Target: thiol reductase thioredoxin from Niallia

Target sequence: MKLVKFYQPSCIPCQSVENYLQDKGIIYDSVNVHESPGIASEYGVLGTPVTILLNNAGIEIQRSIGYRPEELEEMITHL

Starting nanobody, numbered sequentially along its chain: QVQLQESGGGSVQAGGSLKLSCAASGRIDSNYAMGWFRQAPGQDREFVATIARSGKTYYADSVKGRFTISRDNAKNTGYLQMNSLKPEDTAVYYCAAMLLDGDGTFVGDIYWGQGTQVTVSS

Modelled complex:
Amino acid sequence: MKLVKFYQPSCIPCQSVENYLQDKGIIYDSVNVHESPGIASEYGVLGTPVTILLNNAGIEIQRSIGYRPEELEEMITHL
Amino acid sequence: QVQLQESGGGSVQAGGSLKLSCAASGRIDSNYAMGWFRQAPGQDREFVATIARSGKTYYADSVKGRFTISRDNAKNTGYLQMNSLKPEDTAVYYCAAMLLDGDGTFVGDIYWGQGTQVTVSS
Repeated sequence: MKLVKFYQPSCIPCQSVENYLQDKGIIYDSVNVHESPGIASEYGVLGTPVTILLNNAGIEIQRSIGYRPEELEEMITHL
Repeated sequence: QVQLQESGGGSVQAGGSLKLSCAASGRIDSNYAMGWFRQAPGQDREFVATIARSGKTYYADSVKGRFTISRDNAKNTGYLQMNSLKPEDTAVYYCAAMLLDGDGTFVGDIYWGQGTQVTVSS
């Protein structure tokens, strides 16, 4: 299981997601959608933040849109 | 303030089809994405499909090739055509509107419909 956080610069709720994950000590990948728009498009990320839980085959299990700490809390239980 | 109303749910046999609708009312700003999610009992809400204002679409792997999302921006209505339905598709289906600011940041909470039940029997 792996978390991927999609973000952009100057995005306040993106910072909230990052602070939550860092406070919990979670290892995650980050994708700057301005630097990697092709990756964002591949996952249907139409805005930021989006946090996606992937299985070991790279298939999406869950996503959380915006800053929703109750959803993030549940997602990290799968790591 | 935005309200979403789903319709078109019901019961069908496996292999059947249903078309869900999601009518948005109230004031929606010009930039929003529409999505469909589903939740079966005892499971987390699962992403099904999204559609941008531009019409670009994305699907979960479990529904690709069977489901088609569309939208009519003039009517503020989204649709989910569900074909080749399987018992595993049984869930409450929720429409979502996800508002974006001019920089592409999701703003505020997600607007959700009340849900519509889809039941697929074998």

All structures and binding effects described here are computed predictions, not measurements.

## Mutant 1

What happens when the nanobody's Lys56 goes to Asn and Phe106 to Tyr?

The mutant comes out far behind the starting design in the prediction. Originally, Lys56 in CDR2 hydrogen-bonds to target Ser41, while Phe106 in CDR3 nestles against target Gly47, Thr48, Val50 and Ile65. The mutant cannot be placed reliably, and neither mutation can be blamed alone. The starting sequence remains the working design.

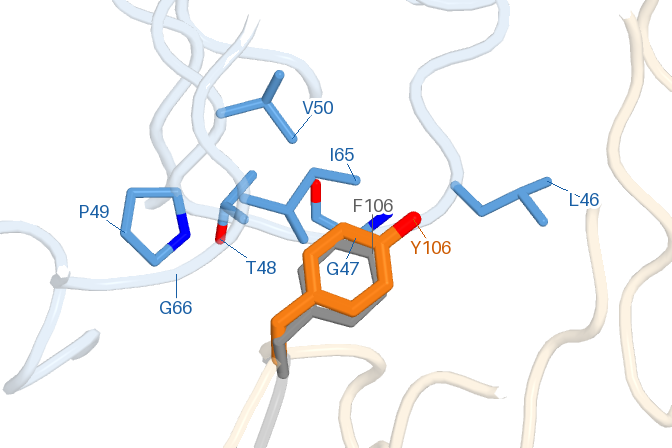
Phe106 to Tyr near target Thr48, Val50 and Ile65, with the old side chain gray, the new one orange and target residues blue. Only one of the repeated predictions is pictured each time, with dashes for its possible hydrogen bonds; the text follows the consensus of the predictions, so the two can differ.

## Mutant 2

How does the binder fare with Thr50 to Tyr and Ile110 to Gln?

It comes out ahead in the prediction and becomes the working design. Thr50 in CDR2 only grazes target Gly44 and Leu46, whereas the longer Tyr lies against them and Ile65, hydrogen-bonding to their backbones and to target Arg63. In CDR3, Gln110 trades nonpolar contact with target Ile65 for a hydrogen bond to its backbone, and leans on target Arg68. Either mutation, or both, could supply the gain.

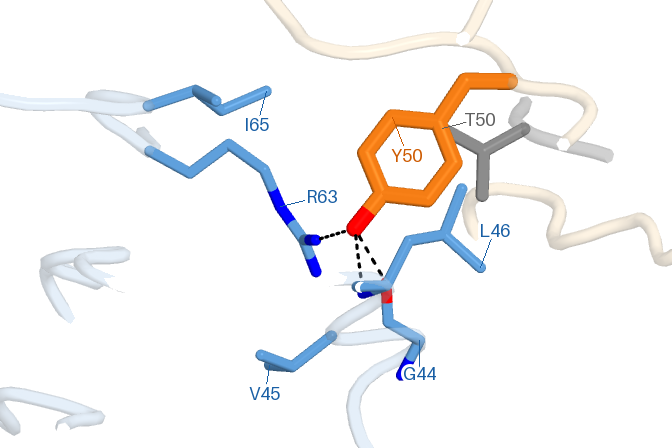
Thr50 to Tyr beside target Gly44, Leu46, Arg63 and Ile65.

## Mutant 3

What does Tyr50 to Lys do to the binder?

The prediction puts it far behind the working design, with no dependable binding position. Lys gives up the ring that lies against target Leu46 and Ile65, and its positive charge may be unwelcome near target Arg63.

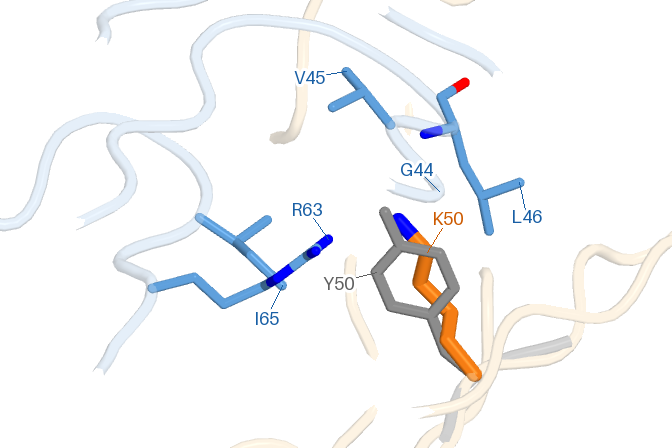
Tyr50 to Lys, overlaid on the earlier pose, near target Leu46, Arg63 and Ile65.

## Mutant 4

What about the binder's Tyr50 to Arg with Tyr58 to Asn?

This pair lands far behind, and no trustworthy complex emerges. Both lost rings rest against target Gly44 in the working design. Arg could also repel target Arg63, though the two mutations' effects cannot be separated.

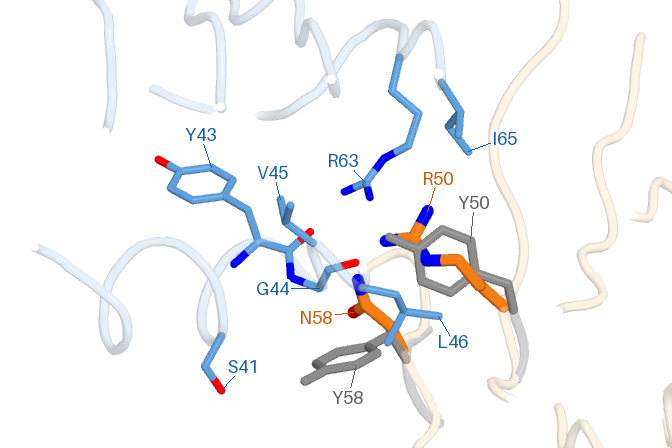
Tyr50 to Arg and Tyr58 to Asn, overlaid on the earlier pose, near target Gly44, Leu46 and Arg63.

## Mutant 5

Where does Tyr50 to Glu leave the binder?

It finishes far behind in the prediction, its placement uncertain. Glu might be expected to pair with target Arg63, yet charges of both signs fare poorly. This suggests that the site favors Tyr's combination of a broad ring and a hydroxyl that can bond to backbone.

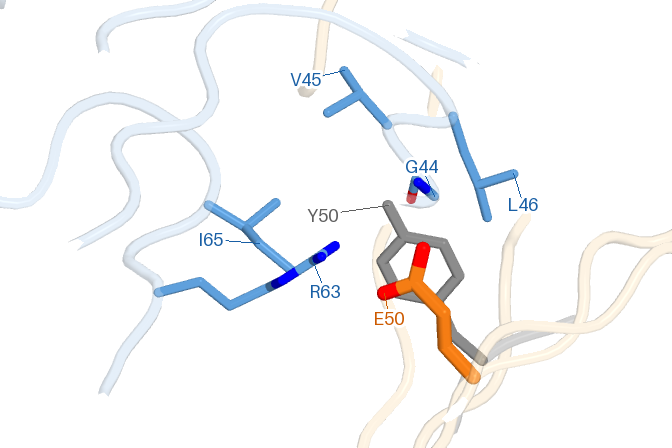
Tyr50 to Glu beside target Gly44, Leu46 and Arg63.

## Mutant 6

What follows from Leu100 to Ala and Thr105 to Leu in the binder's CDR3?

The mutant falls far behind and has no reliable docked position. Leu100 only brushes target Leu46 and Gly47, while Thr105 hydrogen-bonds to target Gln8 and sits against Cys11 and Pro13. Losing Thr's hydroxyl is a plausible cause, but shortening Leu100 may also matter.

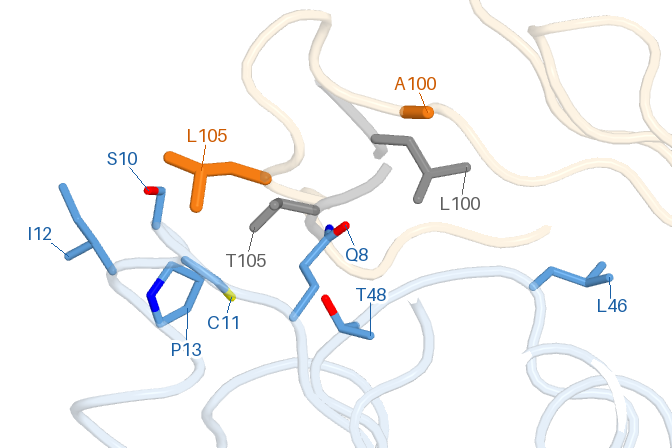
Thr105 to Leu and Leu100 to Ala with target Gln8, Cys11, Pro13 and Leu46.

## Mutant 7

How does the binder respond to Tyr50 to Lys plus Thr105 to Asp?

It trails the working design by a wide margin, without a credible modelled complex. Lys50 alone already causes a large setback, so little can be learned about Asp105 beside target Gln8 and Pro13.

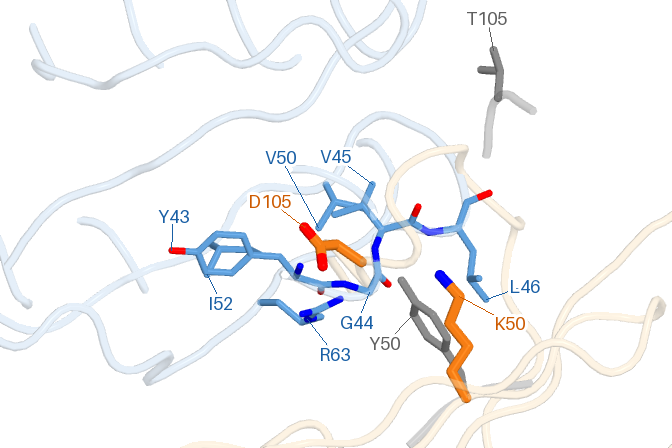
The Tyr50 to Lys and Thr105 to Asp mutant, overlaid on the earlier pose, with target Gly44, Leu46 and Arg63.

## Mutant 8

What is the effect of Phe106 to Ser in the binder?

The mutant comes out far behind in the prediction and cannot be positioned with confidence. Phe106 makes a backbone-to-backbone hydrogen bond with target Thr48, and its ring meets target Val50 and Ile65. Ser could in principle keep that bond, but probably leaves the nonpolar surface uncovered.

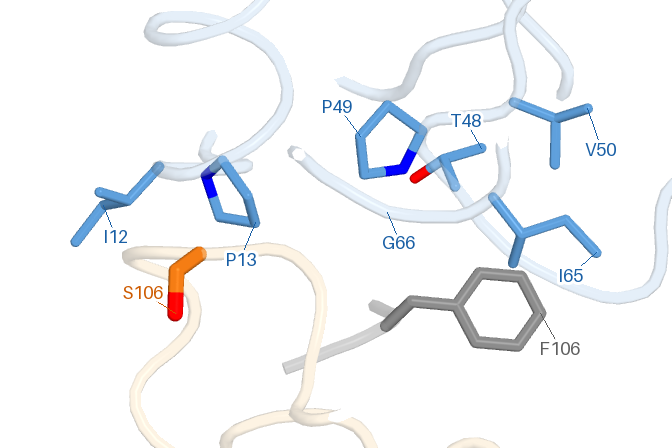
Phe106 to Ser, overlaid on the earlier pose, near target Thr48, Val50 and Ile65.

## Mutant 9

What if the binder carries Phe106 to Tyr and Gln110 to Phe?

It comes out behind. Tyr106 keeps the backbone bond to target Thr48 but exchanges contact with Val50 for Gly66, perhaps to accommodate its hydroxyl. Phe110 touches target Ile65 and Arg68 but lacks Gln's hydrogen bond. Elsewhere, binder Asp44 loses its bonds to target Gln62 and His78, and binder Tyr50 its bond to the target's Leu46 backbone, while binder Tyr58 gains one to target Arg63.

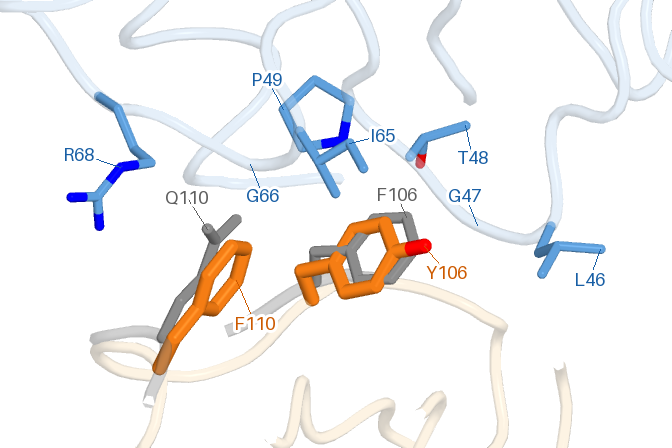
Phe106 to Tyr and Gln110 to Phe near target Thr48, Ile65, Gly66 and Arg68.

## Mutant 10

How does the binder do with Leu100 to Tyr?

The prediction leaves it far behind, with no settled placement. Leu100's faint contact with target Leu46 and Gly47 does not explain so large a drop. The bulkier ring may crowd the target or disturb CDR3.

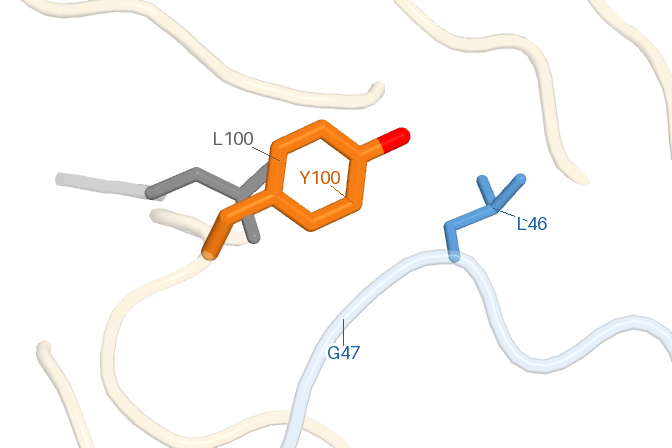
Leu100 to Tyr, overlaid on the earlier pose, beside target Leu46 and Gly47.

## Mutant 11

What does Leu100 to Ile change for the binder?

It comes out about level, and the working design keeps Leu. Ile skims target Leu46 much as Leu does, so a nonpolar side chain of the same size seems acceptable.

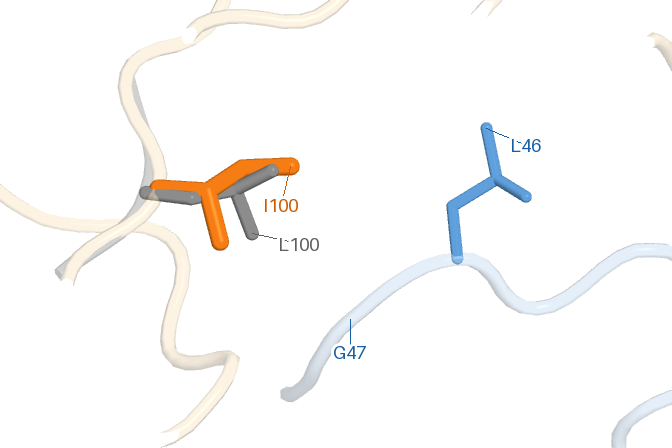
Leu100 to Ile beside target Leu46 and Gly47.

## Mutant 12

Where does the binder stand after Phe106 to Leu?

It drops far behind in the prediction, and its binding position becomes uncertain. Leu is nonpolar but smaller and branched, which suggests that the surface around target Gly47, Val50 and Ile65 needs the ring's shape as well as its hydrophobicity.

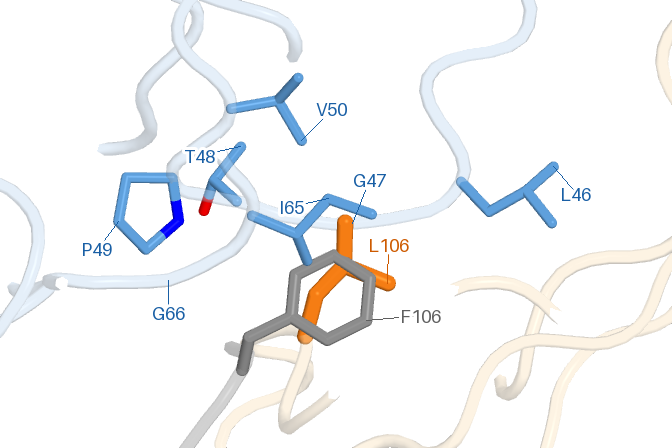
Phe106 to Leu among target Gly47, Thr48, Val50 and Ile65.

## Mutant 13

What comes of Asp103 to Val in the binder's CDR3?

The prediction is roughly a tie, and Asp stays. Both residues hydrogen-bond to target Gln8 through their own backbone, which probably explains why this swap matters little.

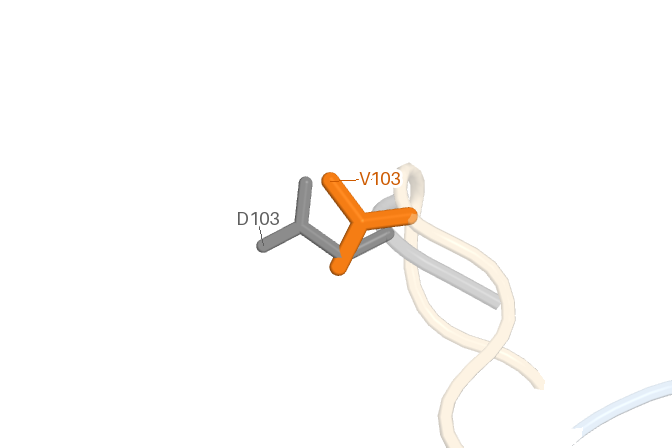
Asp103 to Val, with no target residue near enough to draw.

## Mutant 14

How do Met98 to Ile and Gln110 to Phe affect the binder?

Together they put it far behind. Met98 rests against target Ile65, which Ile98 hardly reaches. Phe110 touches that same residue but loses Gln's bond to its backbone and the contact with target Arg68. Binder Phe106 also parts from target Val50. A new salt bridge from binder Asp109 to target Arg68 apparently does not compensate.

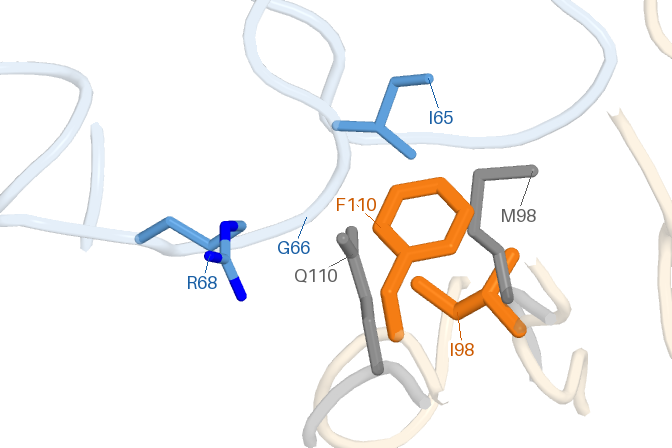
Gln110 to Phe and Met98 to Ile near target Ile65, Gly66 and Arg68.

## Mutant 15

What results from the binder's Tyr50 to Met with Phe106 to His?

This mutant ends up far behind, lacking a convincing fit to the target. Met cannot reproduce Tyr's hydroxyl bonds, and His brings a smaller, more polar ring to target Val50 and Ile65. Either could be responsible.

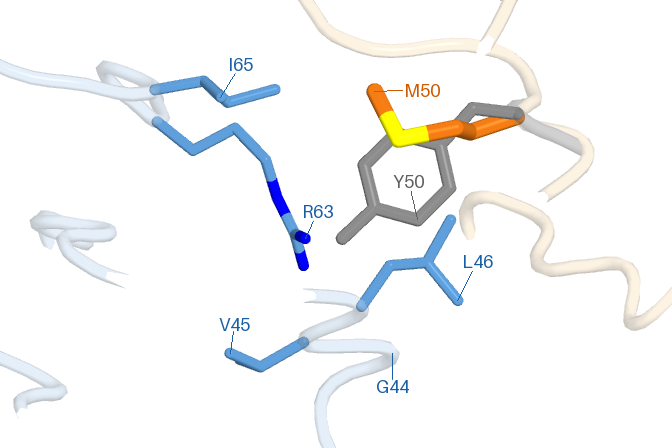
Tyr50 to Met, overlaid on the earlier pose, near target Gly44, Leu46 and Arg63.

## Mutant 16

What happens with Lys56 to Pro and Tyr58 to Ala in the binder's CDR2?

The pair comes out ahead in the prediction, and both mutations enter the working design. By this stage Lys56 has no steady target contact, and Tyr58 only lies against target Gly44. Pro56 lightly touches target Leu46, while Ala58 meets both Gly44 and Leu46. Smaller side chains may let the loop settle closer, or Pro may stiffen it, but neither mutation is tested alone.

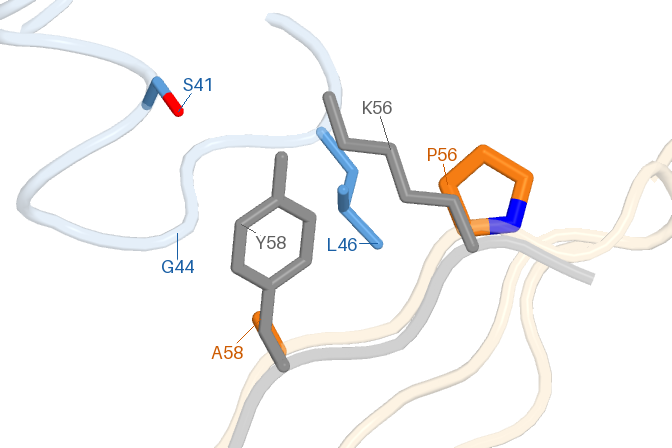
Tyr58 to Ala and Lys56 to Pro near target Ser41, Gly44 and Leu46.

## Mutant 17

How does Met98 to Phe play out in the binder?

It moves ahead in the prediction and is carried forward. Phe98 keeps Met's contact with target Ile65, and the binder's framework Phe37 now reaches that residue too, although binder Ala58 loses touch with target Leu46. The ring plausibly builds a snugger nonpolar cluster around target Ile65.

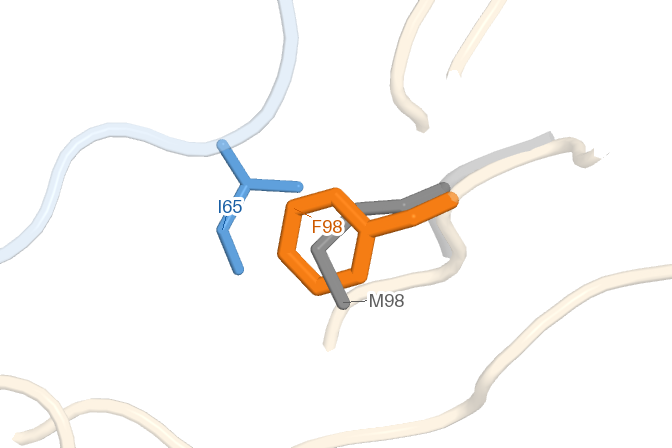
Met98 to Phe beside target Ile65.

## Mutant 18

What does Phe106 to Met mean for the binder?

The mutant comes out far behind, with no reliable bound arrangement. Phe106 now spans target Leu46, Gly47, Thr48, Val50 and Ile65, a surface that slender, flexible Met probably cannot cover as well.

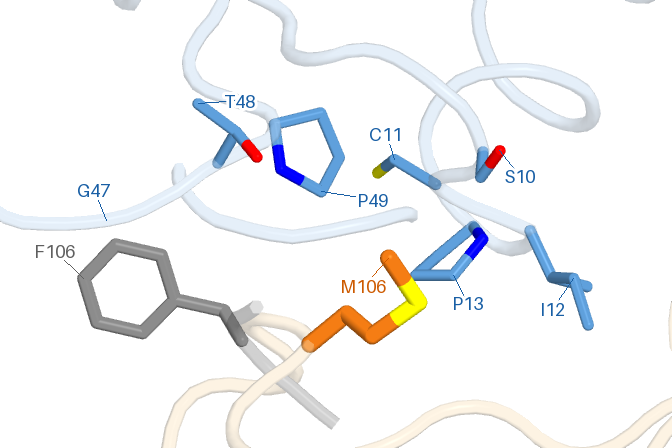
Phe106 to Met near target Pro13, Gly47, Thr48 and Pro49.

## The final design

The best design overall is mutant 17, which carries Thr50 to Tyr, Lys56 to Pro, Tyr58 to Ala, Met98 to Phe and Ile110 to Gln. It comes out far ahead of the start in the prediction, with a confidently modelled interface.

Final sequence: QVQLQESGGGSVQAGGSLKLSCAASGRIDSNYAMGWFRQAPGQDREFVAYIARSGPTAYADSVKGRFTISRDNAKNTGYLQMNSLKPEDTAVYYCAAFLLDGDGTFVGDQYWGQGTQVTVSS

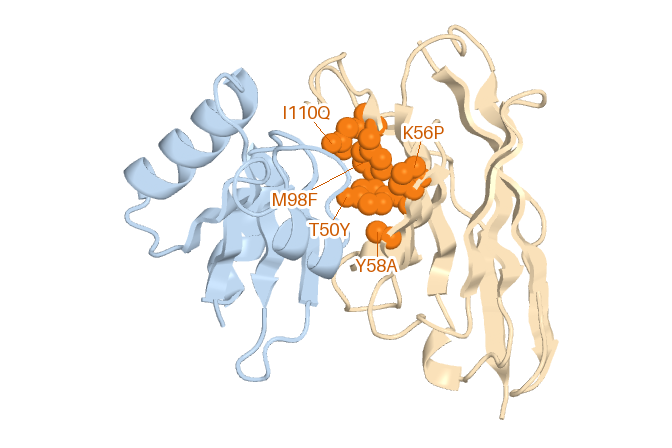
The whole final complex, with the target pale blue, the binder pale orange and side chains that differ from the start as orange spheres.

## What this target wants

The predictions favor two aromatic anchors on the binder. Phe106 covers the patch around target Val50 and Ile65, and Tyr50 combines ring contact with hydrogen bonds to target Arg63 and the Gly44 and Leu46 backbones. Around target Ile65, they favor Phe at binder position 98, joined by framework Phe37. Binder Gln110 adds a bond to that target residue's backbone, though its benefit is never isolated.

Binder residues 103 to 105 hold target Gln8 and Thr48, largely through backbone bonds, and position 103 accepts Val as readily as Asp. Compact Pro56 and Ala58 are favored as a pair, and Leu or Ile suits binder position 100.

The predictions argue against a charge at binder position 50, Tyr at 100, and smaller or nonaromatic replacements for Phe106. Tyr106, Phe110 and replacements for Thr105 also call for caution, though they appear only alongside other mutations.